# Shaping a nanobody against glutathione gamma-glutamylcysteinyltransferase

The target is a glutathione gamma-glutamylcysteinyltransferase from Pseudomonadota: MRSNFDPTIPRFTQDNVITKGQKTRAQVLGEPLAINGKQIQDFGYQVRQLDEMLRANGATTRLTIVDDNKVEQDIRNELVENLKRRADYVIVAYKRDAVSQRGGGHISPLGAYDAESDSFLVLDVNPASAGWVWMPTATLVKGMRTFDTVENRGYILIQSP

The starting binder is a 125-residue nanobody: QVQLQESGGGLVQPGGSLRLSCAASGFTSSIYAMGWFRQAPGKEREFVAASIRSDGRTNYADSVKGRFTISTDNAKNTVYLQMNSLNSGDTAVYYCAASNLVMLFPENPEFYRYWGQGTQVTVSS

Computed backbone of the complex, before any changes:
Amino acid sequence: MRSNFDPTIPRFTQDNVITKGQKTRAQVLGEPLAINGKQIQDFGYQVRQLDEMLRANGATTRLTIVDDNKVEQDIRNELVENLKRRADYVIVAYKRDAVSQRGGGHISPLGAYDAESDSFLVLDVNPASAGWVWMPTATLVKGMRTFDTVENRGYILIQSP
Amino acid sequence: QVQLQESGGGLVQPGGSLRLSCAASGFTSSIYAMGWFRQAPGKEREFVAASIRSDGRTNYADSVKGRFTISTDNAKNTVYLQMNSLNSGDTAVYYCAASNLVMLFPENPEFYRYWGQGTQVTVSS
Repeated sequence: MRSNFDPTIPRFTQDNVITKGQKTRAQVLGEPLAINGKQIQDFGYQVRQLDEMLRANGATTRLTIVDDNKVEQDIRNELVENLKRRADYVIVAYKRDAVSQRGGGHISPLGAYDAESDSFLVLDVNPASAGWVWMPTATLVKGMRTFDTVENRGYILIQSP
Repeated sequence: QVQLQESGGGLVQPGGSLRLSCAASGFTSSIYAMGWFRQAPGKEREFVAASIRSDGRTNYADSVKGRFTISTDNAKNTVYLQMNSLNSGDTAVYYCAASNLVMLFPENPEFYRYWGQGTQVTVSS
């Protein structure tokens, strides 16, 4: 499913938190290494690194790593309750191939929840990819319960000031 | 499965008031939010006001804040828009909208699944 929603609506993507924050990636996470004129691991964030960037730039957050002991019902309830609070946001980190998309790790905010289909609206901000996608809760949880470098992926609840 | 019927539009003098009503019928127990949008000729549909059913919270466009008030009668599945201090910029077709989605952006029309047919409001100067 694809949507033509305004791409400026998700205000807490990895790209716009960096460009609008008071502190840079290098100030928070250290300088990227450059080898032969190219940076190593140029542009992505593990979910914990994004959480650190958000906190360093003044956000109040709660990071959850979706490992084997984090059950789907608890995740659903927490994400839905966060969406009911105006001005609070949730960002999910998932592996695209675990949710039947092409590619590796990806981070997107959620925009809505539909109880009839038990699905979240994932505001995929890459214009070359799927756009806004309704993803069943089970599929989203499967995507978040994937290993990324040193720990599983997961989600970040972001409280507005 | 939700039908919306607006009423209360009409012609009014600058500085006057109108009250719009929107009655919902059908599968109304699933409604999470109701709101009002408007569209003047040649312009895009614009957010006016919304009310979240679960907690009664309201949102207003900056252009109407302080002049318009959204309210609800949940027993009748009806939302109202009290419009005061009307001016020529308020002339538009006003649409009632409803959604069953838990959503972050009640001002975004793409999150509303059900729409009324619209009611014309004309401010006569």

Numbering runs sequentially along each chain, not by an antibody scheme. All structures and binding changes here are computed predictions, not measurements.

The nanobody sits mainly on its CDR3, where Val102 and Leu104 make backbone-to-backbone hydrogen bonds with target Tyr113 and Gly111. Around them, the loop's hydrophobic side chains cover target Leu83, Tyr89, Leu121, Trp132 and Trp134, and binder Arg113 forms a salt bridge with target Asp114. CDR2 meets target Arg86.

## 1. I52Y/R57Q/F111W

Binder Ile52 has no steady contact, Arg57 lies against the like-charged target Arg86, and Phe111 rests on target Ala112, Leu121 and Trp132. The mutant should bind less avidly than the starting design, which remains the parent sequence.

Tyr52 and Gln57 both engage target Arg86, while Trp111 trades target Ala112 and Trp132 for Trp134. The larger ring may fit poorly, though its effect is not isolated.

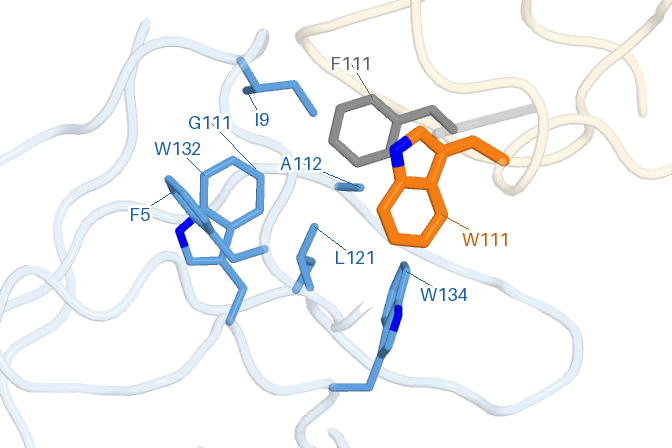
F111W near target Leu121, Trp132 and Trp134, with the old side chain gray, the new one orange and target residues blue. Each close-up shows one of several predicted models, with close polar atoms joined by dashes; only those that persist from model to model count as bonds in the text.

## 2. R57F/L104F

Binder Arg57 faces target Arg86, and Leu104 lies on target Leu83 and Tyr89. In silico, this variant's affinity is on par with the parent sequence, which is kept.

Phe57 leans on target Arg86, which gains a salt bridge from binder Asp55. Phe104 preserves the backbone bond and the contact with target Tyr89, so a ring seems tolerable there.

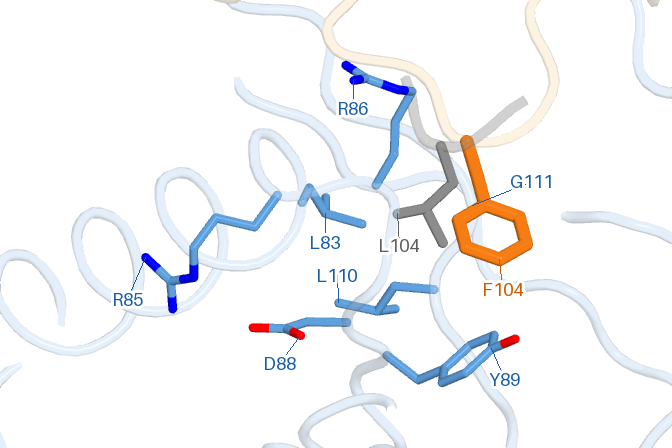
L104F beside target Leu83, Tyr89 and Gly111.

## 3. R57S/F111L

Two binder side chains shrink: Arg57 beside target Arg86, and Phe111 over target Ala112, Leu121 and Trp132. The pair likely favors complex formation, and this becomes the parent sequence.

Both new residues only graze the target, while binder Phe105 and Asn108 leave target Ile9 for Leu123 and Trp132, respectively. Relief of charge repulsion may contribute, as may extra room for CDR3 to settle.

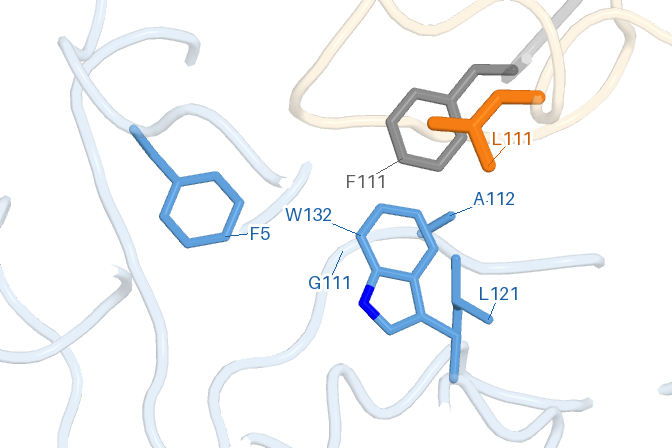
F111L with target Ala112, Leu121 and Trp132.

## 4. S54A/L101R/R113N

Binder Ser54 has no steady partner, Leu101 touches target Asp114 and Trp134, and Arg113 pairs with that aspartate. The predicted effect on binding, judged against the parent sequence, is a reduction.

Arg101 takes over the salt bridge, Asn113 hardly reaches the aspartate, and binder Ser29 and Asn108 lose contacts. Relocating the charge apparently does not replace the original arrangement.

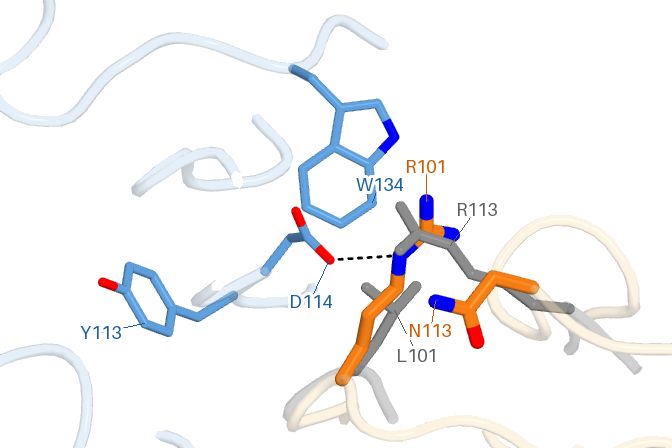
L101R/R113N near target Tyr113, Asp114 and Trp134.

## 5. R53W/M103L/E110P

Binder Arg53 makes no stable contact, Met103 brushes target Leu83, Gly111 and Ala112, and Glu110 skims target Trp132. What these mutations do, basically, is reduce predicted binding.

None of the new side chains gains a firm contact. CDR2 picks up target Lys84 and Arg85, but binder Asn59 loses its hydrogen bond and Arg113 its salt bridge, perhaps because the loops rearrange.

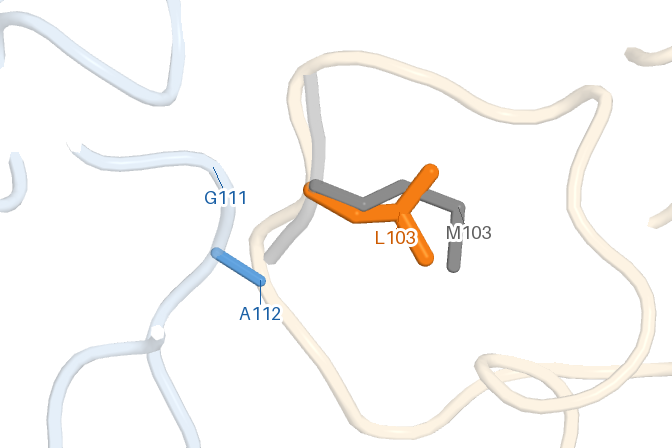
M103L beside target Gly111 and Ala112.

## 6. N59W/P106W/R113H

Binder Asn59 hydrogen-bonds to target Arg86, Pro106 has no steady contact, and Arg113 pairs with target Asp114. According to the structural model, the variant sharply decreases binding.

Both tryptophans lie against target Arg86, but His113 loses the salt bridge, and hydrogen bonds to target Glu116 disappear. Added aromatic surface seems a poor exchange for that acidic patch.

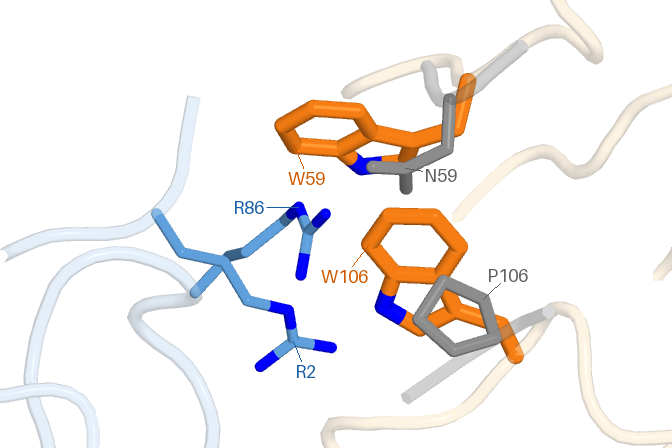
N59W/P106W with target Arg2 and Arg86.

## 7. S54Q/V102W

Binder Ser54 has no regular partner, whereas Val102 sits on target Leu83 and Lys84. This mutant should bind far less avidly than the parent sequence.

The nanobody cannot be placed reliably, so there are no new contacts to interpret. Tryptophan may be too bulky at a position whose backbone pairs with the target.

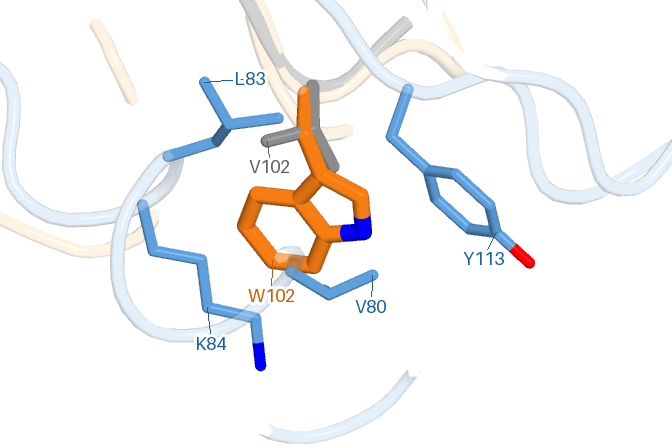
V102W near target Val80, Leu83, Lys84 and Tyr113.

## 8. D55E/N108Q/L111N

Binder Asp55 lacks a steady contact, Asn108 rests on target Trp132, and Leu111 lightly touches target Ala112 and Leu121. In silico, affinity declines steeply relative to the parent sequence.

No dependable pose emerges. One possibility is that polar Asn111 is ill suited to the hydrophobic surface around target Leu121.

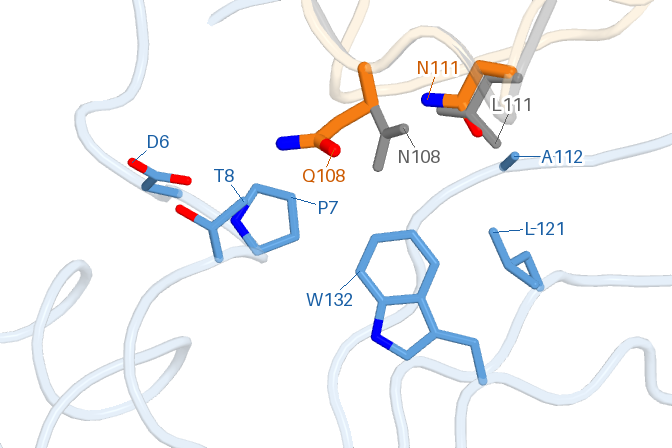
N108Q/L111N laid onto the earlier design's pose, near target Ala112, Leu121 and Trp132.

## 9. S29H/D55E/R113L

Binder Ser29 hydrogen-bonds to target Glu116, Asp55 is unengaged, and Arg113 pairs with target Asp114. The combination likely disfavors complex formation strongly.

His29 keeps its hydrogen bond and Glu55 reaches the backbone of target Arg86, although binder Asn59 lets go of that residue. Leu113 holds nothing, which makes the missing salt bridge a plausible cause.

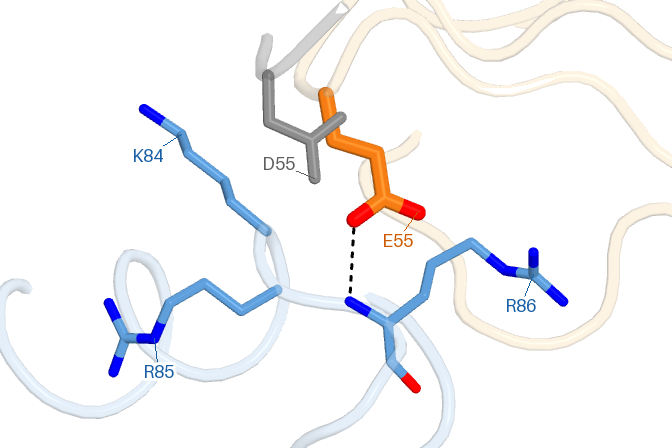
D55E beside target Lys84, Arg85 and Arg86.

## 10. S57Y/V102Y/N108P

Binder Ser57 grazes target Arg86, Val102 covers target Leu83 and Lys84, and Asn108 meets target Trp132. The computed effect on binding is an improvement, and this becomes the parent sequence.

The pose shifts. Tyr102 extends its packing to target Val80 and Tyr113, Tyr57 lies on target Arg86, and Pro108 stays on target Trp132. Binder Tyr32 and Ser54 now hydrogen-bond to the backbone of target Lys84, while Ser29 and Asn59 lose their bonds. Fuller coverage of the target helix may explain the gain.

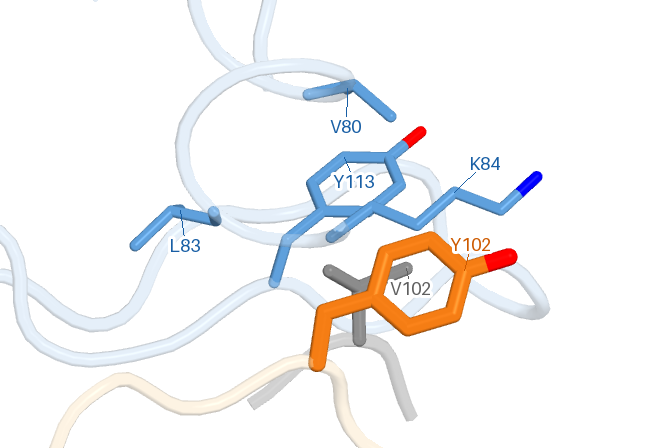
V102Y with target Val80, Leu83, Lys84 and Tyr113.

## 11. I52A/F105L/L111F

Binder Ile52 now rests on target Arg86 and Phe105 on target Tyr89, while Leu111 skims target Ala112, Leu121 and Trp132. Basically, these mutations cut predicted binding severely.

Ala52 and Leu105 give up their packing, and Phe111 meets target Phe5 and Leu121 in a shifted pose with less hold on the helix. Lost packing and renewed bulk could both contribute.

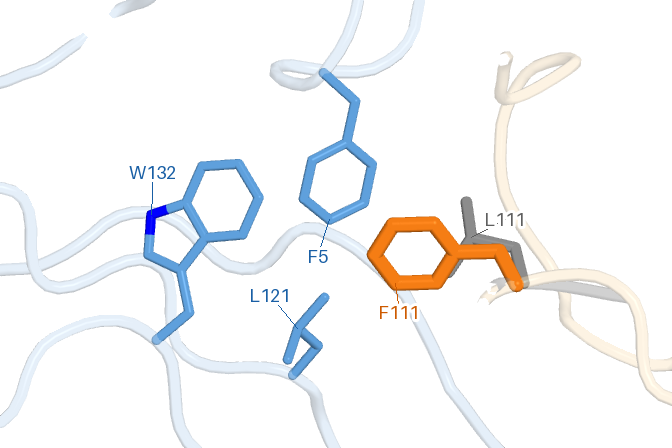
L111F near target Phe5, Leu121 and Trp132, with the old binder laid onto the new pose.

## 12. I52L/S54Y/M103F

Binder Ile52 touches target Arg86, Ser54 bonds to the backbone of target Lys84, and Met103 makes only glancing contacts. The structural model has binding decrease greatly.

Tyr54 finds target Lys84 and Phe103 target Ala112, but the pose moves, Leu52 nearly loses contact, and binder Tyr32 releases the lysine. The new rings may push the nanobody out of register.

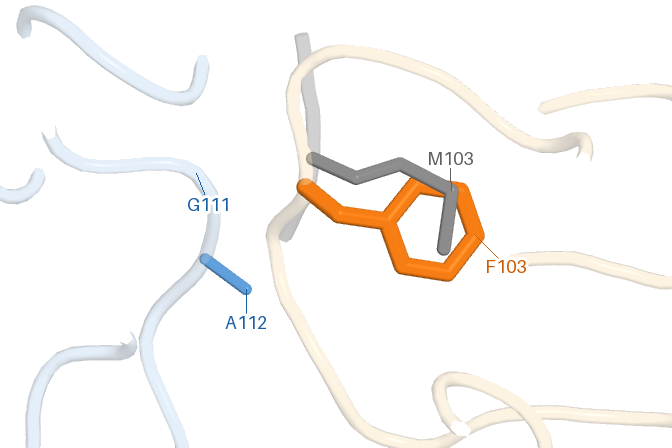
M103F beside target Gly111 and Ala112.

## 13. S54L/Y57M/L101I

Binder Ser54 bonds to the backbone of target Lys84, Tyr57 lies on target Arg86, and Leu101 on target Asp114 and Trp134. The mutant should bind more avidly, and it becomes the parent sequence.

Leu54 lies along target Lys84 and Arg85, plausibly using their aliphatic stems. Ile101 keeps the same partners, and Met57 makes little contact. Binder Leu111 also gains packing against target Trp134, and Arg113 against target Glu116, suggesting a snugger CDR3.

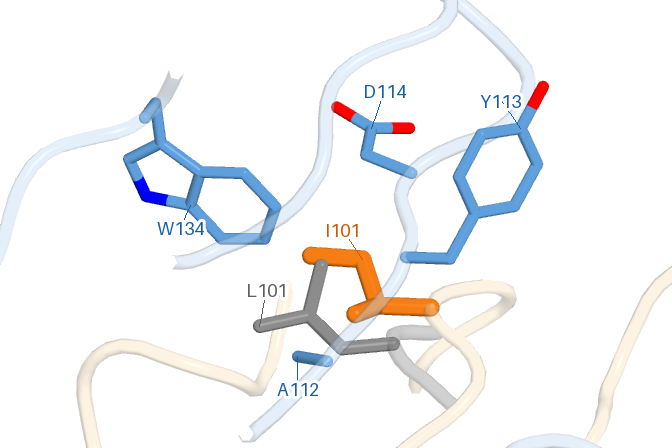
L101I with target Tyr113, Asp114 and Trp134.

## 14. I52L/L54I

Binder Ile52 sits on target Arg86, and Leu54 spans target Lys84 and Arg85. In silico, swapping these isomers drops affinity far below that of the parent sequence.

Leu52 keeps its partner, but Ile54 misses target Arg85. Binder Tyr32 loses its hydrogen bond, and Tyr102 its packing against target Tyr113. Where these side chains branch appears to matter.

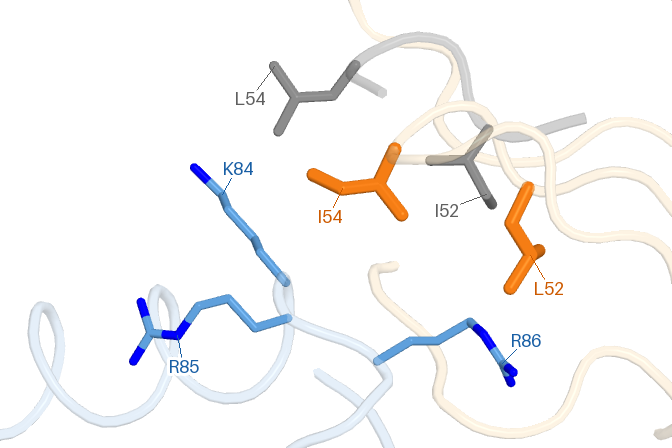
I52L/L54I beside target Lys84, Arg85 and Arg86.

## 15. I101P/Y102R/R113L

Binder Ile101 covers target Asp114 and Trp134, Tyr102 spans target Val80, Lys84 and Tyr113, and Arg113 bridges target Asp114 and Glu116. These mutations likely disfavor complex formation heavily.

The pose is too uncertain to read. Proline could distort the paired backbone, Arg102 could repel target Lys84, and leucine cannot form salt bridges.

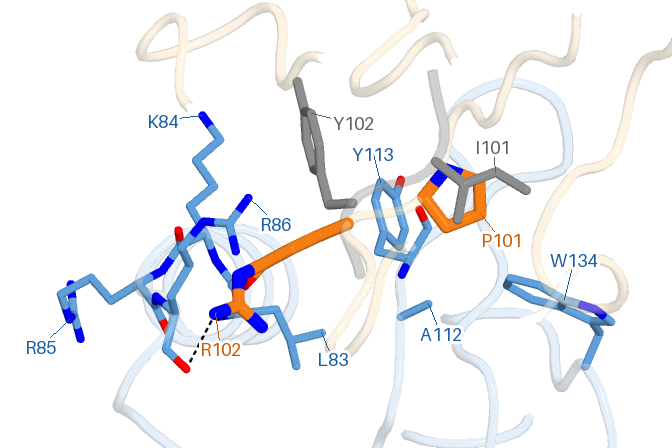
I101P/Y102R near target Lys84, Tyr113 and Trp134.

## 16. Y32A/L104I

Binder Tyr32 holds target Lys84 by packing and a hydrogen bond, while Leu104 contacts target Tyr89 and Gly111. The expected effect on binding is a large reduction.

Ala32 falls short of the target, and Ile104 keeps the backbone bond but loses target Tyr89. Either loss could be responsible.

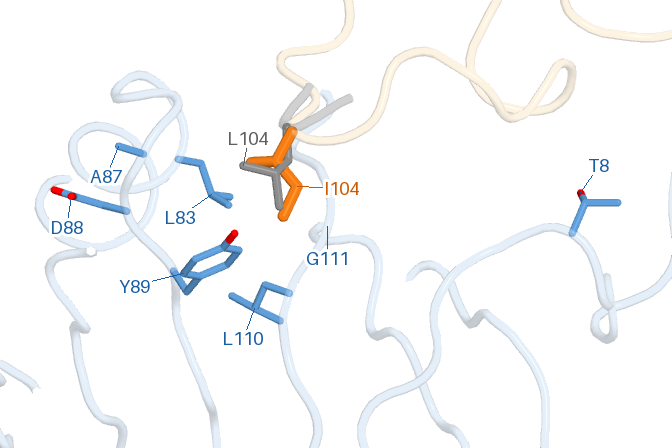
L104I with target Leu83, Tyr89 and Gly111.

## 17. I101L/L104G/R113P

Binder Ile101 lies on target Asp114 and Trp134, Leu104 on target Tyr89 and Gly111, and Arg113 on the acidic patch. What this set does is drastically reduce modelled binding.

No trustworthy placement results. Leu101 served in earlier parent sequences, so suspicion falls on the missing side chain at 104 and the lost charge at 113.

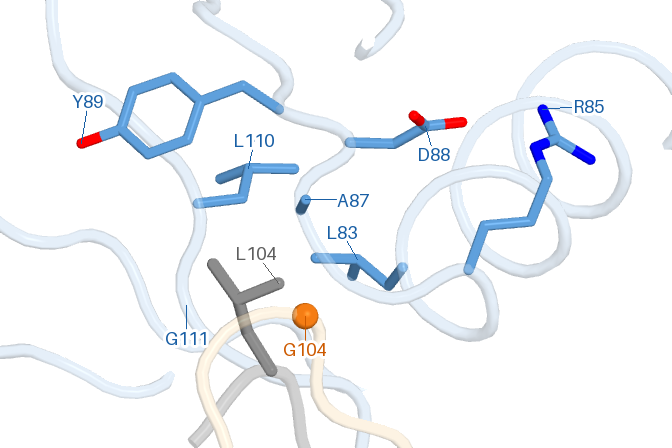
L104G near target Leu83, Tyr89 and Gly111.

## 18. D55G/F105L/P108N

Binder Asp55 now forms a salt bridge with target Arg86, Phe105 brushes target Gly111 and Leu123, and Pro108 rests on target Trp132. According to the structural model, binding is essentially unaffected, and the parent sequence stays.

Gly55 loses the bridge, Leu105 and Asn108 both touch target Trp132, and binder Leu104 trades target Tyr89 for Leu83. These positions may be permissive, or the changes may cancel.

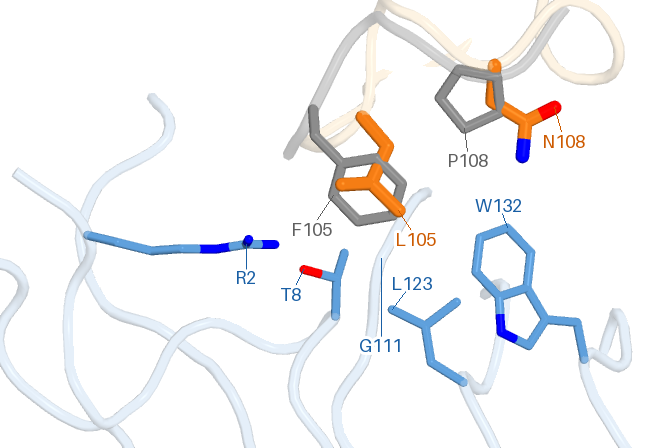
F105L/P108N with target Gly111, Leu123 and Trp132.

## The final design and what the target wants

The best design is variant 13, which carries S54L/R57M/L101I/V102Y/N108P/F111L and is predicted to bind far better than the start.

Its sequence is: QVQLQESGGGLVQPGGSLRLSCAASGFTSSIYAMGWFRQAPGKEREFVAASIRLDGMTNYADSVKGRFTISTDNAKNTVYLQMNSLNSGDTAVYYCAASNIYMLFPEPPELYRYWGQGTQVTVSS

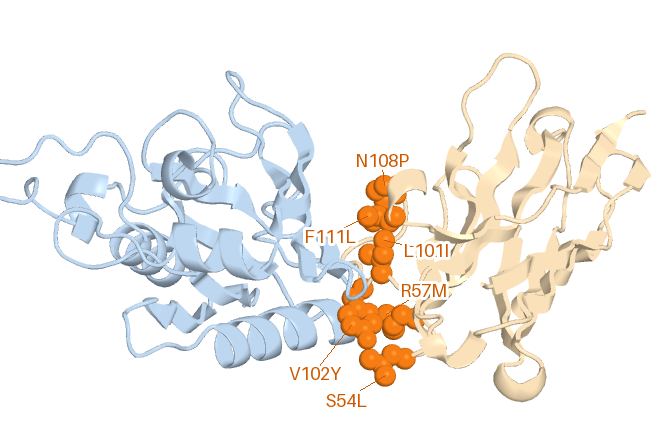
The final complex, with the target pale blue, the binder pale orange and side chains that differ from the start as orange spheres.

Mutations always came in groups, so preferences at single positions are inferences. The predictions favor a CDR3 whose backbone at 102 and 104 pairs with target Tyr113 and Gly111. Around that core they favor isoleucine or leucine at binder position 101, tyrosine at 102 against the helix, leucine or perhaps phenylalanine at 104, and leucine at 111. Binder Arg113 serves target Asp114 and Glu116, and every variant replacing it is predicted to bind more weakly.

Along target Lys84 to Arg86, the predictions favor binder Tyr32, Ile52 and Leu54, with an uncharged residue at 57. Binder positions 55, 105 and 108 appear to allow some latitude. The predictions argue against tryptophan or arginine at 102, glycine or isoleucine at 104, aromatic or polar residues at 111, and assuming that leucine and isoleucine are interchangeable in CDR2.